Review of a nanobody designed against a DUF2442 domain-containing protein

The starting design is a 117-residue nanobody that sits across strands and neighbouring loops of its target, a DUF2442 domain-containing protein from Bacteroidota. All structures and binding outcomes here are computed, not measured.

Target sequence: MNTLERTLSIINVSFKDNSTMILDLSNKRSVYIPLNEFPVIAALTSEERGDFEIIDDEYLSFLEIDEIYSLKELIG

Starting nanobody sequence: QVQLQESGGGLVQPGGSLRLSCAASGFTSSIRYERWYRQAPGEEREFVAFIFASGGGINYADSVKGRFTISRDNGKNTLYLQMNSLKPEDTAVYFCVATTRSRVESWGQGTQVTVSS

Predicted structure:
Amino acid sequence: MNTLERTLSIINVSFKDNSTMILDLSNKRSVYIPLNEFPVIAALTSEERGDFEIIDDEYLSFLEIDEIYSLKELIG
Amino acid sequence: QVQLQESGGGLVQPGGSLRLSCAASGFTSSIRYERWYRQAPGEEREFVAFIFASGGGINYADSVKGRFTISRDNGKNTLYLQMNSLKPEDTAVYFCVATTRSRVESWGQGTQVTVSS
């Protein structure tokens, strides 16, 4: 993910099996992230995880919690 | 539904300090988070800092980290940006932005900051 990292945007977020967060990126690739790396997100219900906002094309926030996650933080 | 007014901009020498304020009025209980942006002539708007209305989630652009501090007065619906160690590159119009829980975005009119010797 180093190539074009500064221009990458989060296009969508989805979840699989209550264990994996999937980020769809502007370069048409997807990143699969284990939820156990983000305990606060993992503690949300499926409905709460679905109620998210992508801010400035690179930050993820969920309306249920006052936490914000950068794309860099999410993909490491 | 939310109105924002910035103040505190001005002319300052390199290395100086300014404190910007952003007063919110109207349906302020709906605000979920606030941001500062800046725009220099001929350039795109640039993110500066983020804070939740609860006071958490503070985040900064790399270009200002360690020099600028965002804060909120918990009862006054007023957002602040303390700017220290100012550089000519910080010259811009600074905007506060509030976003509600229903994702409605409101922008202030902006305040000019000029850093020049």

Numbering is sequential along each chain, with no antibody scheme. In CDR1, the binder's Arg32 forms a salt bridge with target Glu53, hydrogen bonds to Ser61 and the backbone of Phe62 and Ile65, and leans on Leu63. Binder Tyr33 hydrogen bonds to target Glu53 and lies against Ile55, while binder Arg35 and framework Tyr37 engage target Asp56.

In CDR2, the binder's Phe50 covers target Ile55 and Ile68, its Phe52 rests along target Asp66, Glu67 and Ile68, and its Ser54 hydrogen bonds to Asp66. CDR3 sends Arg101 to the backbone of target Leu63, and Arg103 to target Asp51, Phe52 and Glu53. Each mutant is made from the incumbent, the best design so far, and compared with it.

The first mutant changes arginine 32 to isoleucine and tyrosine 33 to arginine. Predicted affinity is far lower. No reliable pose emerges, so the new contacts are unknown. Both original CDR1 side chains engage target Glu53, and isoleucine cannot reproduce arginine's polar bonds, but the two edits' effects cannot be separated.

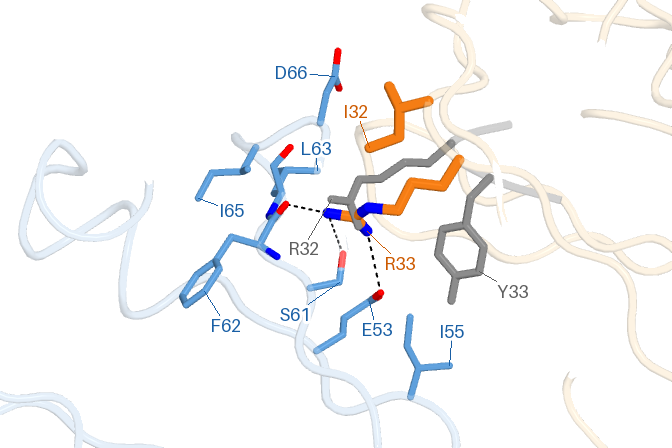
Arginine 32 to isoleucine and tyrosine 33 to arginine near target Glu53, Ile55, Ser61 and Leu63, with old side chains gray, new ones orange and target residues blue. Throughout, dashed lines are the polar contacts of just the one model drawn; a bond that most other predictions lack is treated as absent in the text.

Changing serine 54 to aspartate reduces predicted binding. The CDR2 hydroxyl that bonded to target Asp66 gives way to a negative charge close to that same acid. Repulsion and the lost bond probably outweigh new framework packing against target Asp56 and Tyr59.

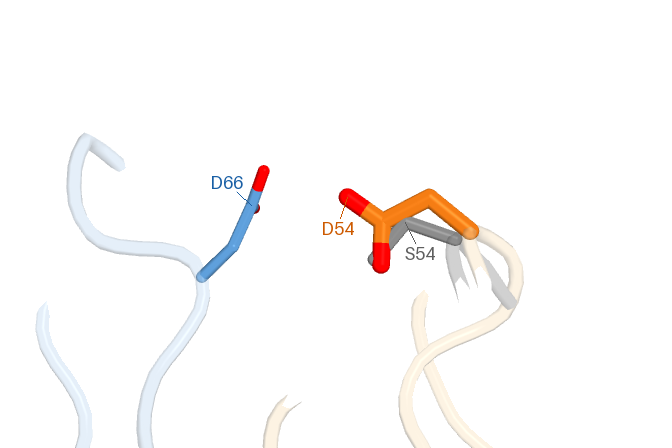
Serine 54 to aspartate beside target Asp66.

With serine 54 to isoleucine, predicted affinity is lower, and the complex cannot be modelled with confidence. Isoleucine adds no charge, so the shared problem at this position may be the missing hydroxyl donor for target Asp66, or the larger side chain.

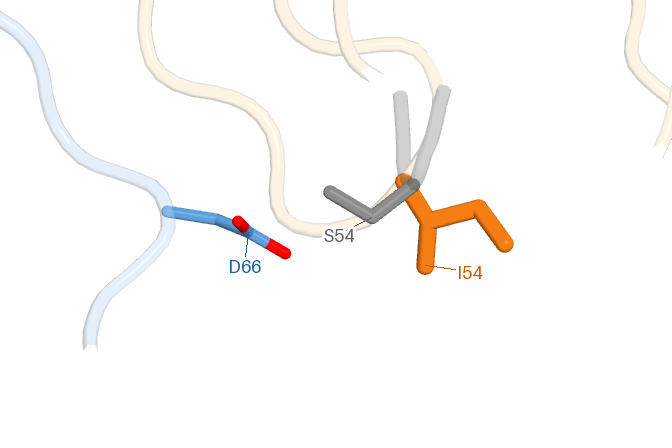
Serine 54 to isoleucine beside target Asp66.

The next mutant combines tyrosine 33 to glutamine with arginine 103 to asparagine. Predicted binding is sharply reduced, and no dependable pose remains. The pair removes a ring lying over target Glu53 and Ile55 and the positive charge facing target Asp51. Smaller neutral amides plausibly replace neither.

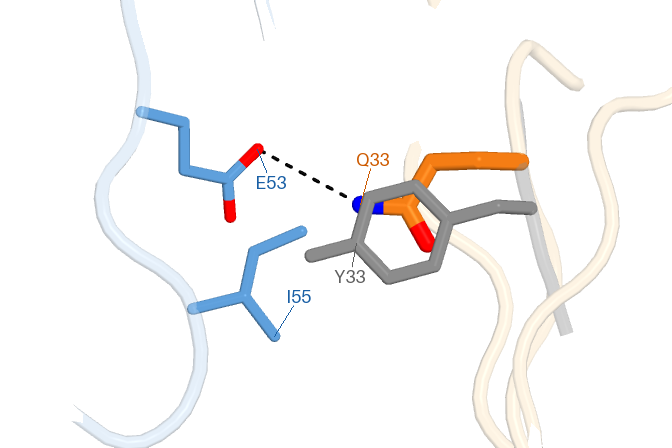
Tyrosine 33 to glutamine with target Glu53 and Ile55.

Asparagine 59 to valine, in CDR2, gives higher predicted affinity. The asparagine only grazes the target's Tyr59 and Ile68, whereas valine packs against both. A compact nonpolar group appears to suit this aromatic and aliphatic patch better than an amide does. This mutant becomes the incumbent.

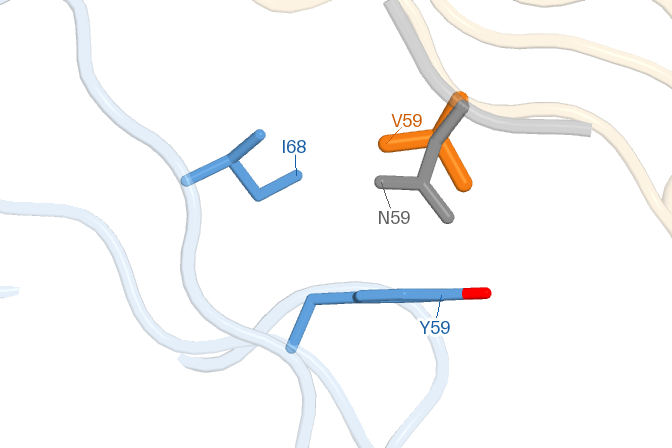
Asparagine 59 to valine with target Tyr59 and Ile68.

When arginine 35 becomes phenylalanine, predicted affinity is lower. The arginine pairs with target Asp56 and touches Ile55, while the ring finds no lasting partner. Binder Phe47 gains packing on target Tyr59, and binder Arg103 a salt bridge to target Glu53, without making up the difference. The cost could lie in accommodating a bulky ring as well as in the lost contacts.

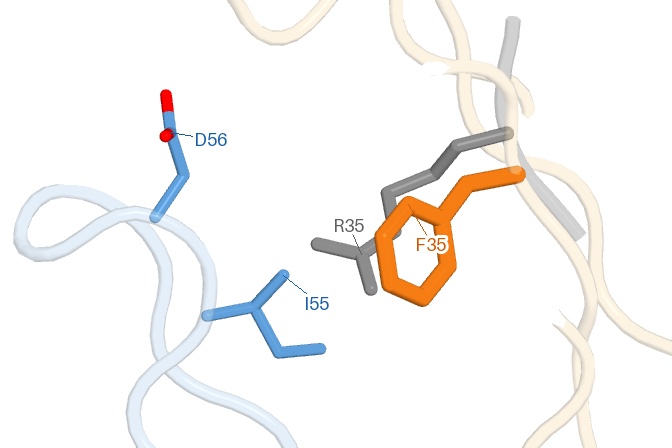
Arginine 35 to phenylalanine with target Ile55 and Asp56.

Two CDR3 edits, threonine 99 to serine and arginine 103 to lysine, together improve predicted binding. Threonine only brushes target Glu53, and serine has no stable contact. Lysine keeps the salt bridge to target Asp51 and the hydrogen bond to the backbone of target Phe52, and now packs against Leu63. That nonpolar contact may help, though neither edit is tested alone. Both join Val59 in the new incumbent.

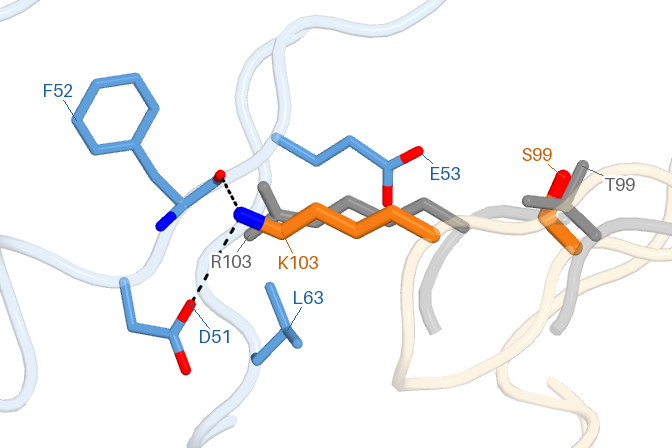
Threonine 99 to serine and arginine 103 to lysine with target Asp51, Phe52, Glu53 and Leu63.

Predicted affinity is much lower after the binder's phenylalanine 52 is changed to tryptophan. The larger ring still lies along target Asp66, Glu67 and Ile68, and also reaches Ser61. These contacts do not explain the drop, although a tight fit around the original ring is one possibility.

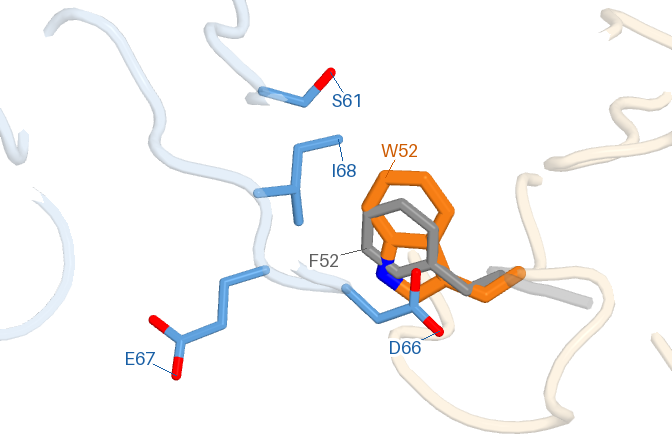
Binder phenylalanine 52 to tryptophan with target Ser61, Asp66, Glu67 and Ile68.

Changing the binder's phenylalanine 52 to lysine greatly reduces predicted binding. The pose shifts, and lysine trades the ring's packing for hydrogen bonds to target Ser61 and the backbone of Phe62 and Ile65. Binder Arg32 loses its bonds to target Glu53 and Ser61, and binder Tyr33 loses its bond to Glu53. A positive charge might seem apt near two acids, but this site appears to prefer the phenyl ring.

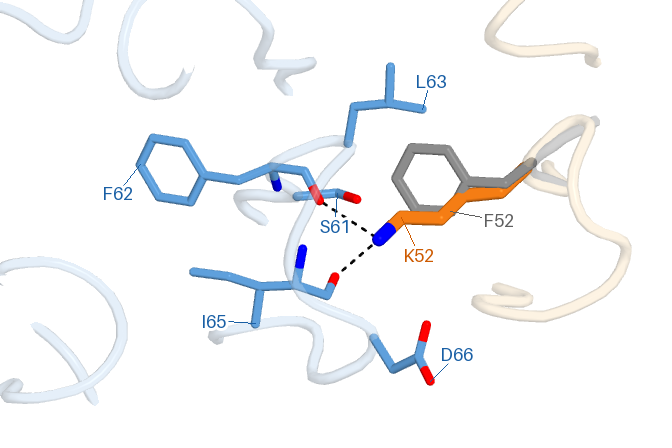
Binder phenylalanine 52 to lysine near target Ser61, Phe62, Ile65 and Asp66, with the old binder laid onto the new pose.

For arginine 32 to valine together with binder phenylalanine 52 to histidine, predicted affinity is far lower. Valine keeps only the packing on target Leu63. In a shifted pose, histidine leaves the target's Asp66 to Ile68 stretch for Leu63, and binder Tyr33 loses its bond to target Glu53 and its packing on Ile55. Binder Arg35 picks up a salt bridge to Glu53, apparently too little to compensate.

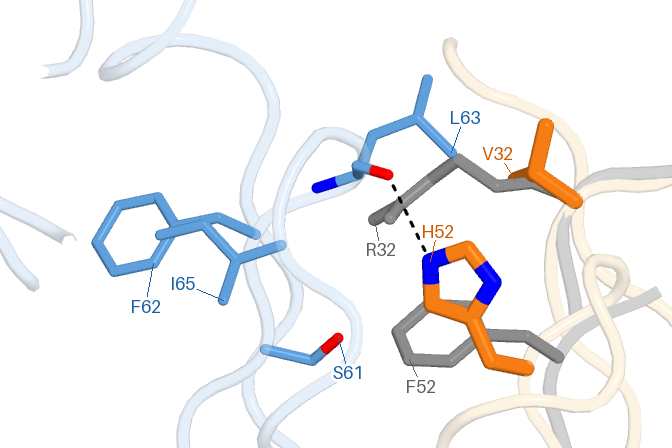
Arginine 32 to valine and binder phenylalanine 52 to histidine near target Ser61, Phe62, Leu63 and Ile65, with the old binder laid onto the new pose.

Glycine 57 to proline leaves predicted binding essentially unchanged. Glycine makes only glancing contact with target Ile68, and proline rests against Glu67. This part of CDR2 seems to tolerate a rigid residue without profiting from it, and the incumbent stays.

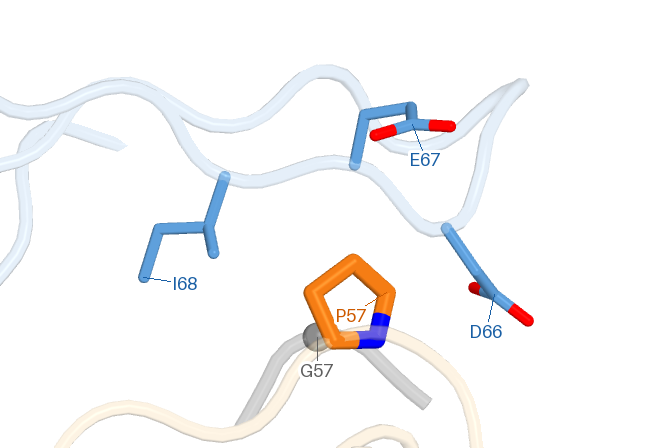
Glycine 57 to proline with target Asp66, Glu67 and Ile68.

A mutant carrying binder phenylalanine 52 to leucine and glycine 57 to tyrosine has much lower predicted affinity. Leucine touches target Asp66 and Glu67 but misses Ile68. Tyrosine packs against Glu67 and Ile68 and bonds to the latter's backbone. Farther off, binder Arg32 loses its salt bridge to target Glu53, and binder Arg101 its bond to target Leu63. The local gains seem to come at the expense of the wider interface.

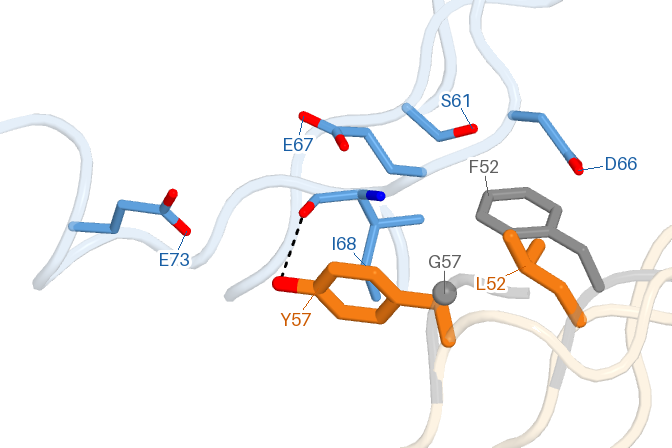
Binder phenylalanine 52 to leucine and glycine 57 to tyrosine near target Asp66, Glu67 and Ile68.

Pairing arginine 32 to serine with arginine 101 to threonine reduces predicted binding severely, leaving no trustworthy pose. The arginines reach target Glu53, Ser61 and Leu63 from CDR1 and CDR3. Short hydroxyl side chains probably cannot span those distances, and the pair strips positive charge from an interface with an acidic surface.

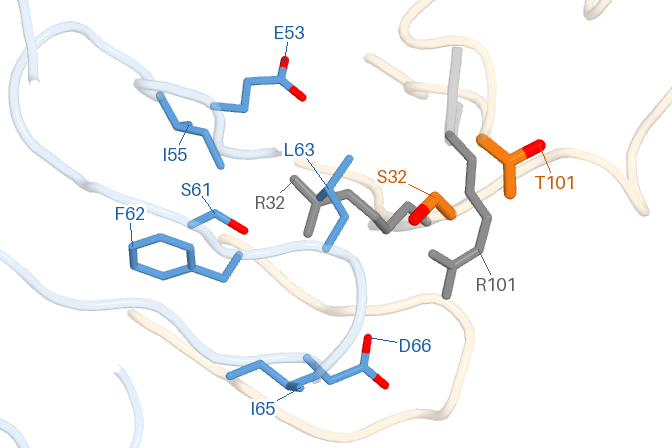
Arginine 32 to serine and arginine 101 to threonine near target Glu53, Ser61 and Leu63.

With binder phenylalanine 52 to isoleucine and glycine 57 to alanine, predicted affinity is far lower. Isoleucine retains only target Asp66 among the ring's partners, while alanine touches Ile68. The salt bridge from binder Arg32 to target Glu53 disappears again, suggesting that the fit of CDR2 helps position CDR1.

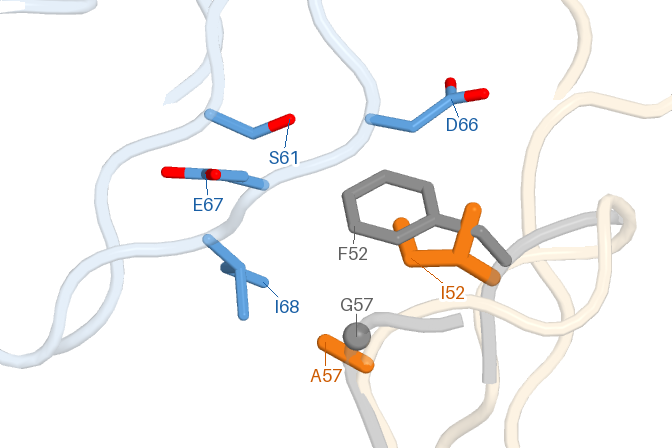
Binder phenylalanine 52 to isoleucine and glycine 57 to alanine with target Ser61, Asp66, Glu67 and Ile68.

Arginine 35 to valine, combined with glycine 57 to proline, improves predicted binding. Valine gives up the contacts with target Ile55 and Asp56, binder Tyr37 loses its hydrogen bond to Asp56, and proline merely skims target Asp66, Glu67 and Ile68. However, binder Phe47 now packs against target Asp56 and Tyr59, and binder Ser99 hydrogen bonds to target Glu53.

Proline alone made little difference in this incumbent, which points to valine or to the combination. The salt bridge from position 35 is evidently dispensable, and a small side chain may let its neighbours settle better than phenylalanine does. Both edits pass into the new incumbent.

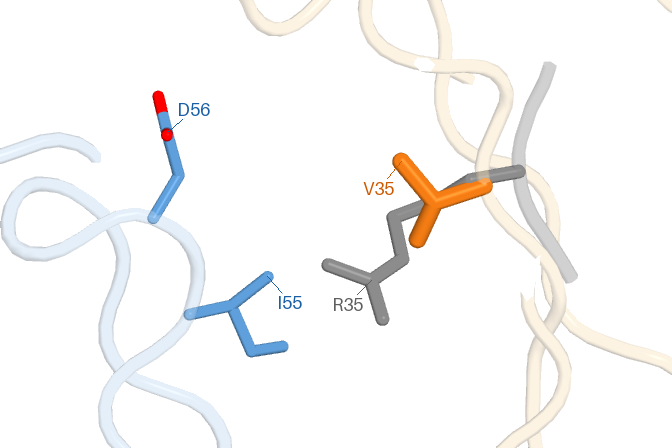
Arginine 35 to valine with target Ile55 and Asp56.

Changing binder phenylalanine 52 to asparagine and lysine 103 to methionine makes predicted affinity much lower, with no credible pose. Asparagine lacks the ring that lies along target Asp66 to Ile68. Methionine has roughly lysine's reach but no charge for target Asp51. Either loss could contribute.

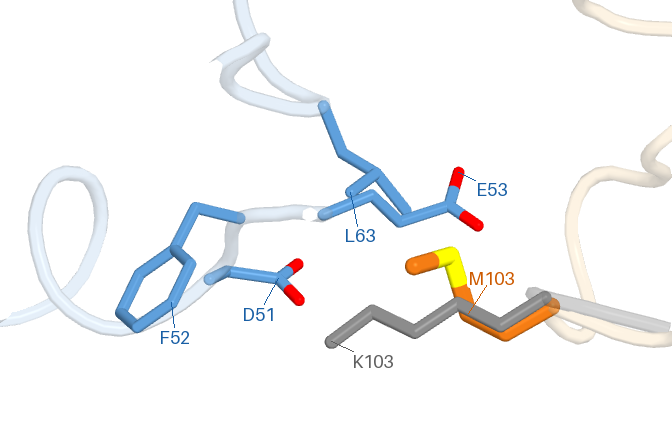
Lysine 103 to methionine near target Asp51, Phe52, Glu53 and Leu63, with the mutant laid onto the earlier design's pose.

The best design overall carries arginine 35 to valine, glycine 57 to proline, asparagine 59 to valine, threonine 99 to serine and arginine 103 to lysine. Its predicted affinity is far higher than the starting design's, and its interface is modelled with confidence.

Final nanobody sequence: QVQLQESGGGLVQPGGSLRLSCAASGFTSSIRYEVWYRQAPGEEREFVAFIFASGGPIVYADSVKGRFTISRDNGKNTLYLQMNSLKPEDTAVYFCVASTRSKVESWGQGTQVTVSS

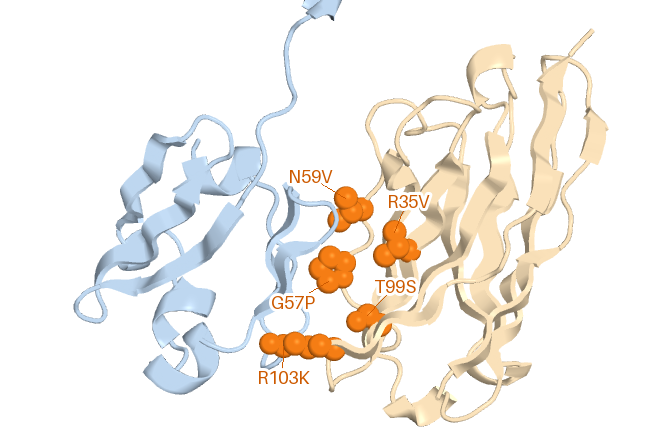
The final complex, with the target pale blue, the binder pale orange and side chains that differ from the start as orange spheres.

Against this target, the predictions favor long positive side chains at binder positions 32 and 103, facing target Glu53 and Asp51, with binder Tyr33 and Ser99 bonding to Glu53 and binder Arg101 to the backbone of target Leu63. That evidence comes from paired edits, so individual contributions remain uncertain. They most clearly favor phenylalanine at binder position 52, along target Asp66 to Ile68, and a small hydrogen bond donor at 54 for Asp66. Valine suits binder position 59, covering target Tyr59 and Ile68 alongside the binder's Phe47 and Phe50, and also suits 35 when proline occupies 57.

The changes to avoid, by these predictions, are replacing the binder's Phe52, putting an acid or a branched nonpolar group at 54, placing phenylalanine at 35, and gaining local contacts at the cost of the bonds around target Glu53.